Fitting an antibody Fv to an AraC family regulator

The starting design is an antibody Fv that sits against a largely helical patch of its target, an AraC family transcriptional regulator from Bacillota. All structures and outcomes here are computed predictions, untested by experiment.

Starting design: VH: EVQLVQSGAEVKKPGASVKVSCKASGYTFDDYAIYWVRQAPGQGLEWIGEILVQFGITNFNEKFKSRATLTVDTSTSTAYLELSSLRSEDTAVYYCARPRDGHYWGQGTLVTVSS VL: DIQMTQSPSSLSASVGDRVTITCKASQNIYRNVAWFQQKPGKAPKGLIYSASYLQSGVPSRFSGSGSGTDFTLTISSLQPEDFATYYCQQHNSLPYTFGQGTKVEIK

Target: MRIDRIMFKVEQVRKGLSVTENAERSGLSRCTVTAVKNGKSCSRQTAEKLVSVLGEGIMENGERYGTHS

Here is the predicted structure of the unmutated complex.
């Protein structure tokens, strides 16, 4: 699963979450959250845990990217 | 302690513009977003939009996109909402908020648009 | 846009009652729901974030649950100061949207 690294940072700012808080709420280690924030690929289960905290905007496939006319 | 202090009440005529300020203190301004919500009398809450200070990114509810402008002055840690082409249905209390840990909220600014 | 539907629109309850408010999302929002309390003439106050995380300073009688599309705010023992309007909000995707509110009146 691929997380958009830029959108990950954006969503952390939007939600006002530190890496530590994100790890706590997602049920992931701080090391895992940091690695994903820095571009490491992750399992589907890890991605879903992060989406449950940060929302779908962090997924390359879950973006509202594109035209909505 | 985190505080958001908004500018005072405004009375405007239809077709005018209003600019509401929101001065933040007690935290690093660049580290958080500021978003705006309004509440018409007796009504629920409506999300207007946000500004992500660190990235210079703004996002709007489509309803307001053509009339709303969000800006910041980082030297004074102040966010601004400007709403143009005012109508009577824009009469509302406007709130600024910073996300996370209770979603710190400004005290609200009543904008009254009377014909 | 994700629509949030609250029920009930209003309720009356006695001090000490268990109160349950529900919120339904029009699509999967995982656990990306927040709950707010608003008293007349005041700014909203955050209660719950990420479905079940209690905000700092909020009494433990408030709790949140749910995932997917169905979410619940529970007040285990209603107190006189809990007279307010309660809103859910999704924070899964933009634009963020609120439920229409639930007014809680004390008998």
């Amino acid at each position: 699963m691929r997380i958009d690294r830029i959108m990950f940072k954006v969503e952390q700012v939007r939600k006002g979450l530190s890496v530590t808080e994100n790890a706590e709420r997602s049920g992931l280690s701080r090391c895992t959250v940091t690695a994903v924030k820095n571009g490491k690929s992750c399992s589907r289960q890890t991605a879903e845990k992060l989406v449950s905290v940060l929302g779908e905007g962090i997924m390359e496939n879950g973006e509202r990217y594109g035209t909505h006319s | 302690e985190v505080q958001l202090v908004q500018s005072g009440a405004e009375v405007k005529k239809p077709g005018a513009s209003v600019k509401v300020s929101c001065k933040a203190s007690g935290y690093t301004f660049d580290d958080y977003a500021i978003y705006w919500v309004r509440q018409a009398p007796g009504q629920g809450l409506e999300w207007i939009g946000e500004i992500l200070v660190q990235f210079g990114i703004t996002n709007f509810n489509e309803k307001f996109k053509s009339r709303a402008t969000l800006t910041v002055d980082t030297s004074t840690s102040t966010a601004y909402l400007e709403l143009s082409s005012l109508r009577s249905e824009d009469t509302a209390v406007y709130y600024c908020a910073r996300p996370r840990d209770g979603h710190y909220w400004g005290q609200g600014t009543l904008v009254t648009v009377s014909s | 846009d994700i629509q949030m539907t609250q029920s009930p629109s209003s309720l009356s309850a006695s001090v000490g009652d268990r109160v349950t408010i529900t919120c339904k999302a029009s699509q999967n929002i995982y656990r990306n729901v927040a709950w707010f309390q608003q008293k007349p003439g005041k700014a909203p106050k955050g209660l719950i974030y990420s479905a079940s995380y209690l905000q700092s300073g909020v009494p433990s009688r408030f709790s949140g649950s749910g995932s997917g599309t169905d979410f619940t705010l529970t007040i285990s023992s209603l107190q006189p100061e809990d007279f307010a309007t309660y809103y859910c909000q999704q924070h899964n995707s933009l634009p963020y949207t609120f439920g229409q509110g639930t007014k809680v009146e004390i008998k």

Numbering runs sequentially along each chain. Target R14 forms a salt bridge with heavy-chain E50 and lies among heavy-chain L52 and P99 and light-chain L94 and Y96. Target K15 hydrogen-bonds to light-chain H91 and Y96. Heavy-chain F55 covers target V10 and V13, light-chain Y30 rests on target V51, S52 and E56, and light-chain Y49 and Y53 meet target R25. This design is the first template, and any mutant that improves on the template replaces it.

Does light-chain Y30N+Y53V affect binding? It seems to: predicted binding weakens. The smaller side chains remove one ring from target V51, S52 and E56 and another from target R25. The mutant cannot be placed reliably, so lost aromatic packing is only a plausible cause, and neither mutation can be blamed alone.

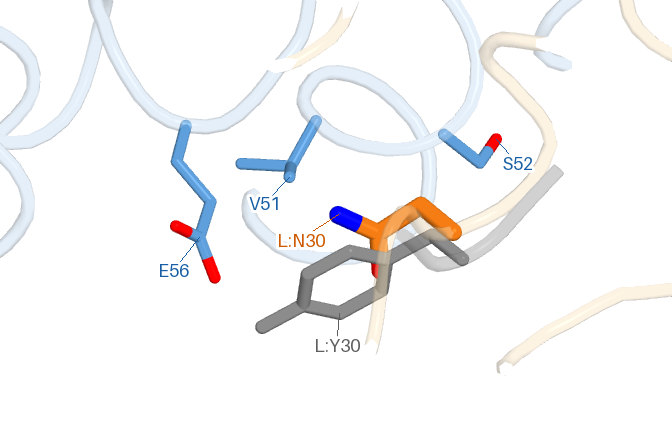
Light-chain Y30N is overlaid on the template's pose near target V51, S52 and E56, with the old side chain gray, the new one orange and target residues blue. Dashes in these pictures mark polar contacts in a single prediction; the description keeps to bonds found in a majority of the models.

Does heavy-chain L52M + light-chain Y30S strengthen the hold on the target? No, modelled binding gets weaker. The leucine beside target R14 becomes a more flexible methionine, and serine offers target V51, S52 and E56 much less surface than tyrosine. With no trustworthy pose, the new contacts are unknown.

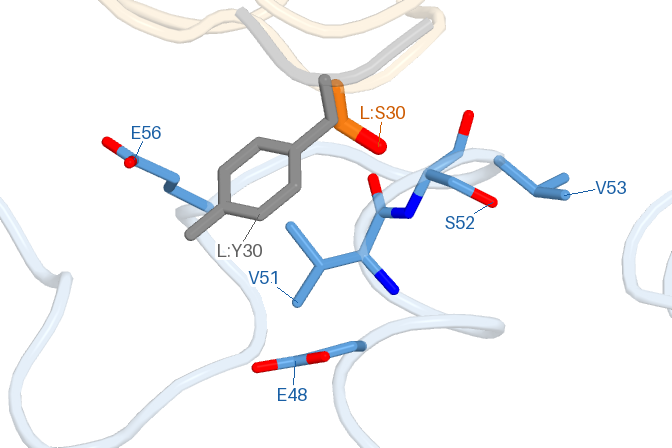
Light-chain Y30S is overlaid on the template's pose beside target V51, S52 and E56.

Does light-chain H91K+L94Q make a weaker binder? Yes, a weaker one is predicted. The original residues lie against target K15 and R14, respectively. The mutant's placement is uncertain, but adding a positive charge and removing a hydrophobic side chain may both be unwelcome beside these basic residues.

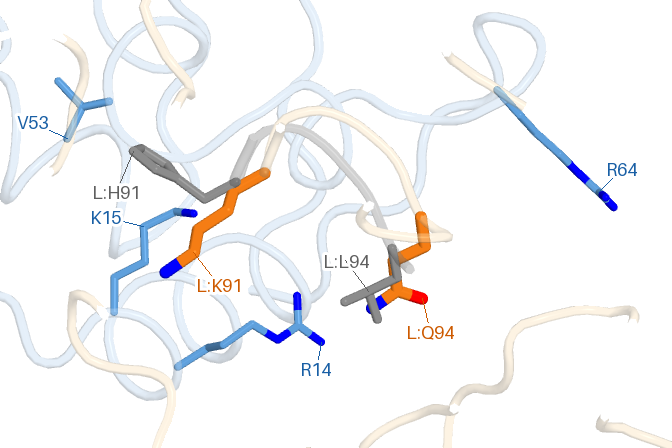
Light-chain H91K+L94Q is shown with target R14, K15, V53 and R64.

What does light-chain Y96W do to the strength of the complex? Nothing notable, in the prediction. Tryptophan keeps the contact with target R14 but loses tyrosine's hydrogen bond to target K15. The broader ring may offset that loss.

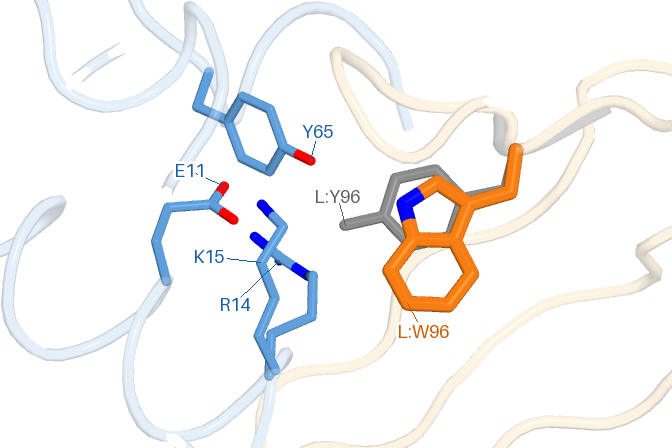
Light-chain Y96W is shown with target E11, R14, K15 and Y65.

After heavy-chain E50W+F55G, does the antibody bind more or less avidly? Less avidly, the prediction suggests. The mutations remove both the acid paired with target R14 and the ring covering target V10 and V13. No dependable pose emerges, and either loss, or tryptophan's bulk, could be responsible.

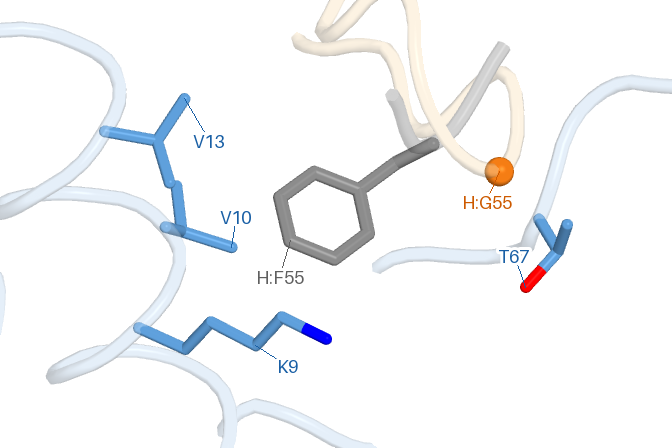
Heavy-chain F55G appears beside target K9, V10 and V13.

Does heavy-chain N59E compromise recognition? No, predicted recognition is essentially unaffected. Asparagine and glutamate both only graze target R14. An acid near an arginine apparently adds little when no salt bridge forms.

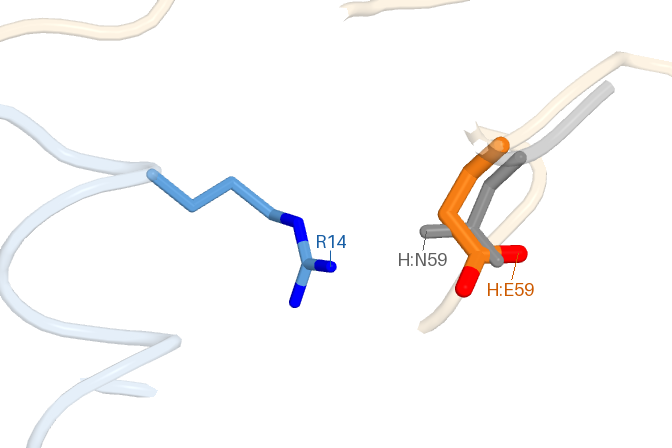
Heavy-chain N59E appears beside target R14.

Does light-chain R31I+Y53W affect binding? It seems to: predicted binding improves, and this mutant becomes the template. Tryptophan still lies against target R25, though tyrosine's hydrogen bond to that residue's backbone is gone. Isoleucine brushes target R25, S52 and V53, where arginine brushes only S52. A wider ring against target R25 or less positive charge near it could help, but the two effects are not separated.

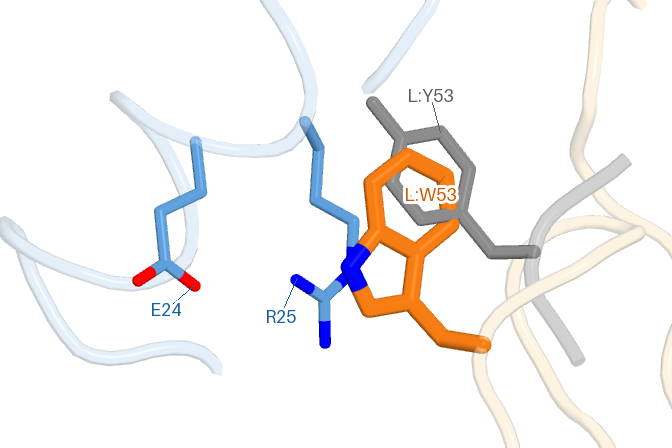
Light-chain Y53W is shown with target E24 and R25.

Does heavy-chain R100L + light-chain Y96K strengthen the hold? No, computed binding stays roughly where it was. Leucine keeps contact with target G16 but gives up the salt bridge to target E21, and lysine hardly reaches target R14, which tyrosine lies against. Light-chain N32 gains a hydrogen bond to target K15, perhaps compensating.

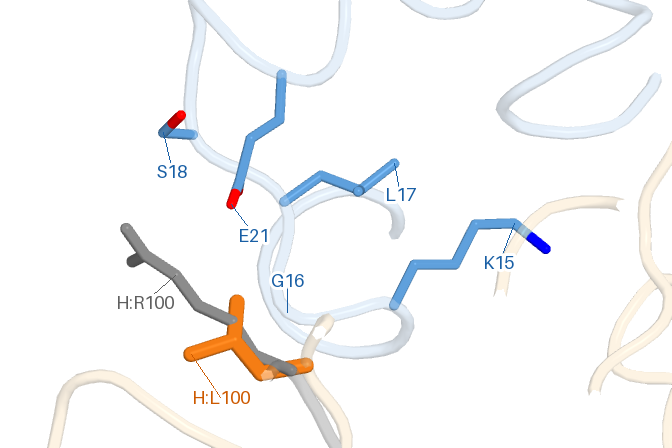
Heavy-chain R100L is shown with target K15, G16 and E21.

Does light-chain S50P+Y96D make a weaker binder? Not weaker, just about equivalent in the model. Proline trades a hydrogen bond to target R25 for packing, while aspartate trades packing against target R14 for a salt bridge. Light-chain H91 also engages R14, but light-chain Y49 loses its hydrogen bond to R25. The gains and losses may cancel.

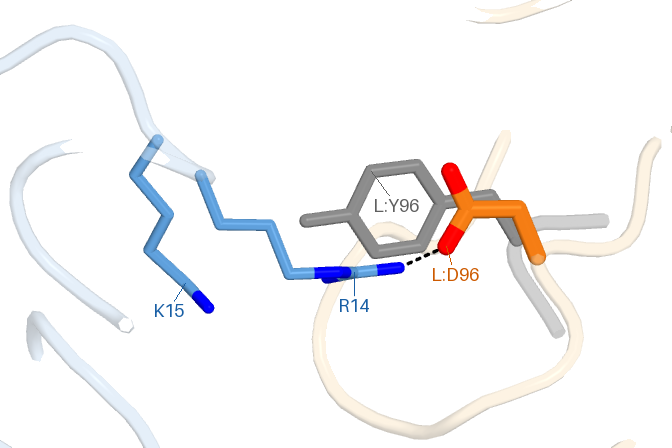
Light-chain Y96D appears with target R14 and K15.

What does heavy-chain R100G do to the strength of the complex? It strengthens the modelled complex, giving a new template. Arginine's contact with target G16 and salt bridge to target E21 give way to a hydrogen bond between the backbones of glycine and target K15. Heavy-chain A33 gains a backbone hydrogen bond with target V13 and contact with R14, and light-chain N32 hydrogen-bonds to target K15. Glycine's small size and flexibility may let the loop settle closer than arginine or leucine allows.

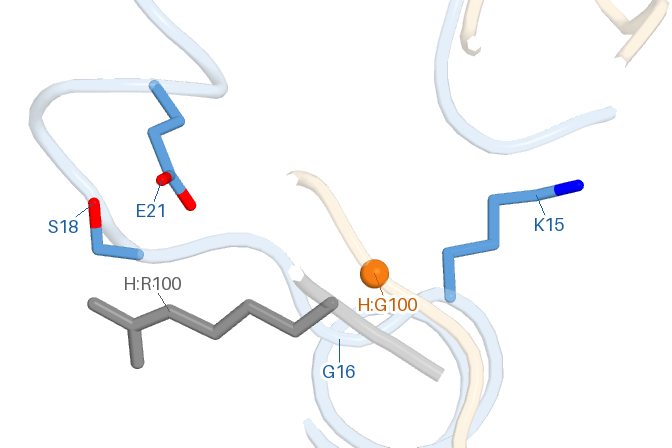
Heavy-chain R100G appears with target K15, G16, S18 and E21.

After light-chain Y30D, does the antibody bind more or less avidly? Less avidly, by prediction. Tyrosine covers target V51 and S52 and hydrogen-bonds to E56, whereas aspartate only skims V51 and S52. Light-chain L94 also loses contact with target R14. This single mutation suggests that the site prefers a long aromatic to a short acid, which target E56 may repel.

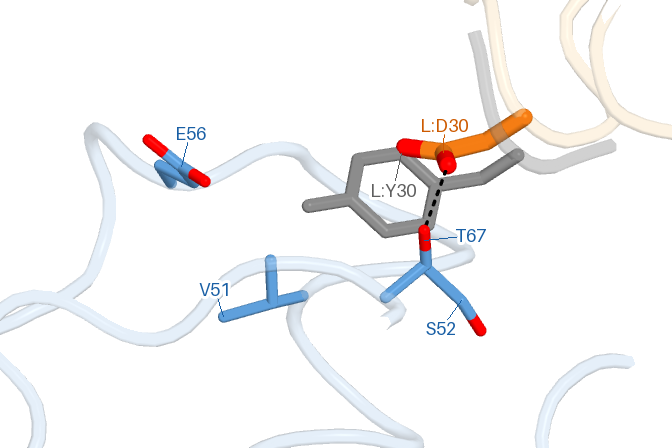
Light-chain Y30D is shown beside target V51, S52 and E56.

Does heavy-chain E50Q + light-chain Y30S compromise recognition? Yes, predicted recognition suffers. Glutamine stays against target R14 without the salt bridge, and although heavy-chain N59 gains a hydrogen bond to that arginine, heavy-chain A33 and light-chain L94 and Y96 lose their packing against it. Serine replaces tyrosine's contacts with a hydrogen bond to the backbone of target S52. Either mutation could account for the decline.

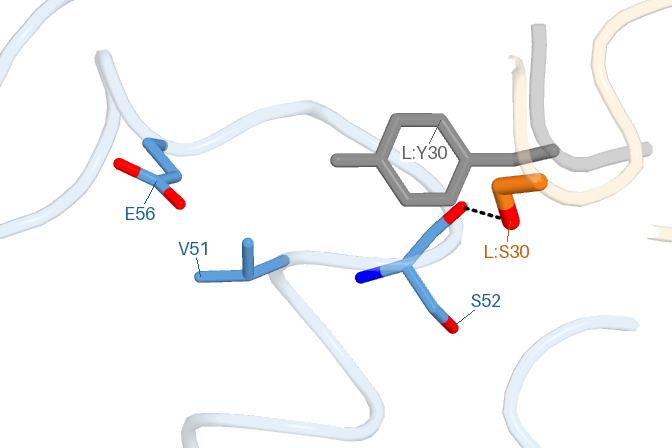
Light-chain Y30S is shown beside target V51, S52 and E56.

Does heavy-chain F55W affect binding? It does not appear to in the model. Both rings cover target K9, V10 and V13, while heavy-chain A33 loses contact with target R14 and light-chain N32 loses its hydrogen bond to target K15. The extra bulk seems to bring no net benefit.

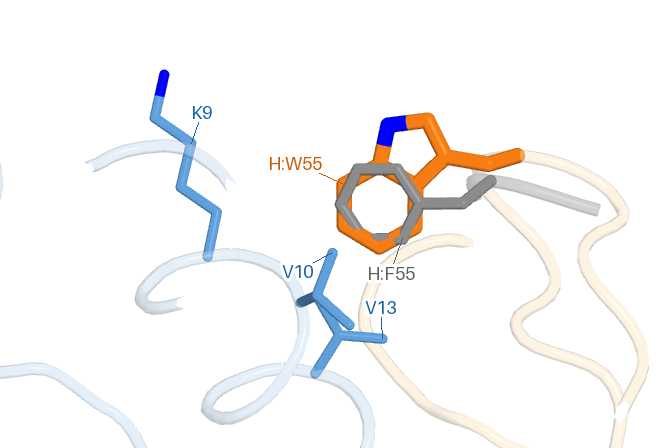
Heavy-chain F55W appears with target K9, V10 and V13.

Does heavy-chain D30I+F55Q strengthen the hold? No, predicted binding stays about level. Isoleucine loses aspartate's faint contact with target V13, and glutamine only grazes V13 where phenylalanine covers K9, V10 and V13. Heavy-chain L52 shifts from target R14 to V13, and heavy-chain A33 loses its hold on both. The contacts do not explain why this costs so little.

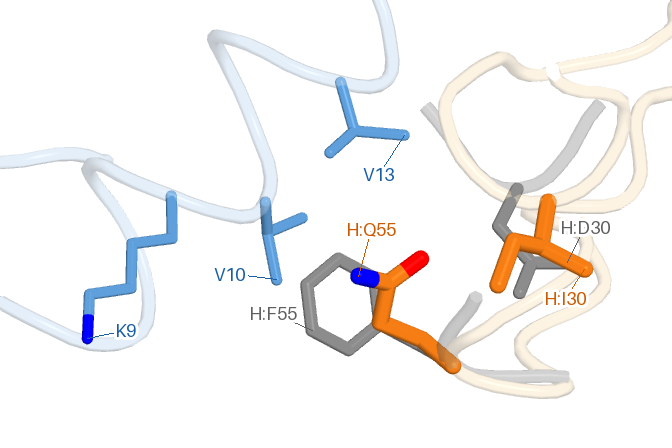
Heavy-chain D30I+F55Q appears with target K9, V10 and V13.

Does light-chain Y96W make the present template a weaker binder? No, it is predicted to be stronger, and the mutant becomes the template. Tryptophan, like tyrosine, lies against target R14, and heavy-chain P99 gains contact with target K15. The same mutation is neutral in the starting design. Here tyrosine has no hydrogen bond to K15 to give up, which may let the larger ring pay off.

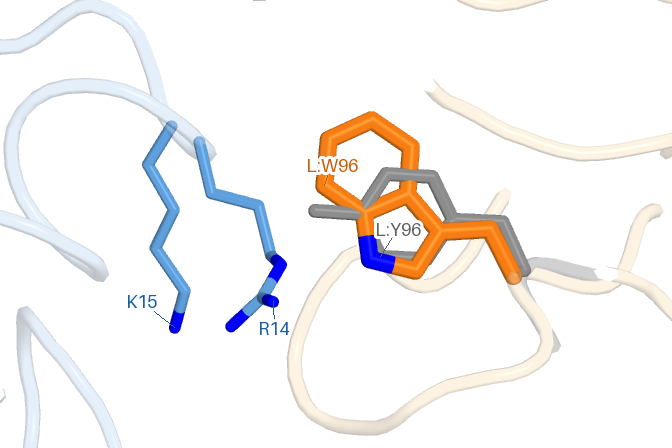
Light-chain Y96W is shown with target R14 and K15.

What does heavy-chain A33G + light-chain H91Y do to the strength of the complex? It strengthens the predicted complex, and both mutations are kept. Tyrosine retains the backbone hydrogen bond to target K15 and adds packing against it. Glycine only brushes target V13, giving up alanine's backbone hydrogen bond there and its contact with R14. Heavy-chain P99 gains contact with target R14 and G16, and heavy-chain D101 no longer sits near the like-charged target E21. Heavy-chain G100 and light-chain N32 lose their hydrogen bonds to target K15, though N32 now rests against it. Better packing and less repulsion may outweigh the lost bonds, but neither mutation can take the credit alone.

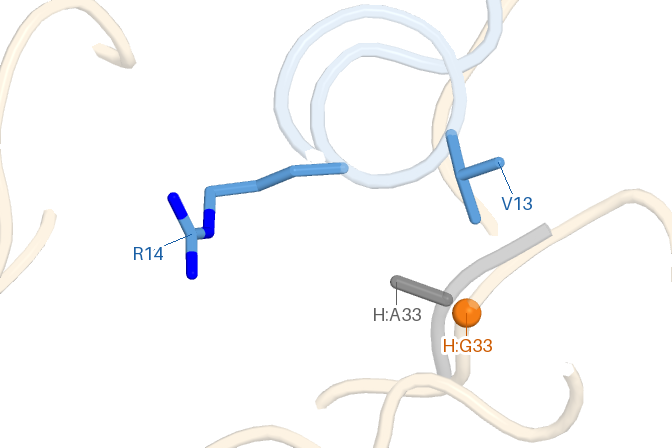
Heavy-chain A33G is shown with target V13 and R14.

This last template is the best design overall, with a confidently modelled interface and far better predicted binding than the start. It carries heavy-chain A33G+R100G and light-chain R31I+Y53W+H91Y+Y96W.

Final design: VH: EVQLVQSGAEVKKPGASVKVSCKASGYTFDDYGIYWVRQAPGQGLEWIGEILVQFGITNFNEKFKSRATLTVDTSTSTAYLELSSLRSEDTAVYYCARPGDGHYWGQGTLVTVSS VL: DIQMTQSPSSLSASVGDRVTITCKASQNIYINVAWFQQKPGKAPKGLIYSASWLQSGVPSRFSGSGSGTDFTLTISSLQPEDFATYYCQQYNSLPWTFGQGTKVEIK

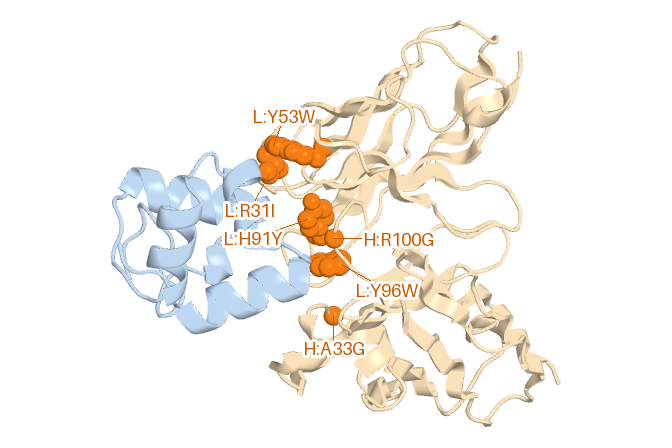
The final complex is shown with the target pale blue, the binder pale orange and side chains that differ from the start as orange spheres.

The predictions favor a binder that surrounds target R14, K15 and R25 with aromatic and hydrophobic side chains, backed by well-placed polar partners. For R14, that means an acid at heavy-chain 50, with heavy-chain L52 and P99 and light-chain L94 and W96 around it. For K15, it means light-chain Y91 and N32, plus backbone hydrogen bonds from light-chain 91 and 92. For R25, it means rings at light-chain 49 and 53, with an uncharged light-chain 31 possibly helping.

They also favor tyrosine at light-chain 30, against target V51, S52 and E56, and glycine at heavy-chain 100, even at the price of a salt bridge. Heavy-chain 55 is more forgiving, and the value of tryptophan at light-chain 96 depends on the rest of the design. The clearest thing to avoid is a small polar residue at light-chain 30. Removing the acid at heavy-chain 50, or placing lysine at light-chain 91 and glutamine at light-chain 94, also looks unfavorable, though that evidence comes only from paired mutations.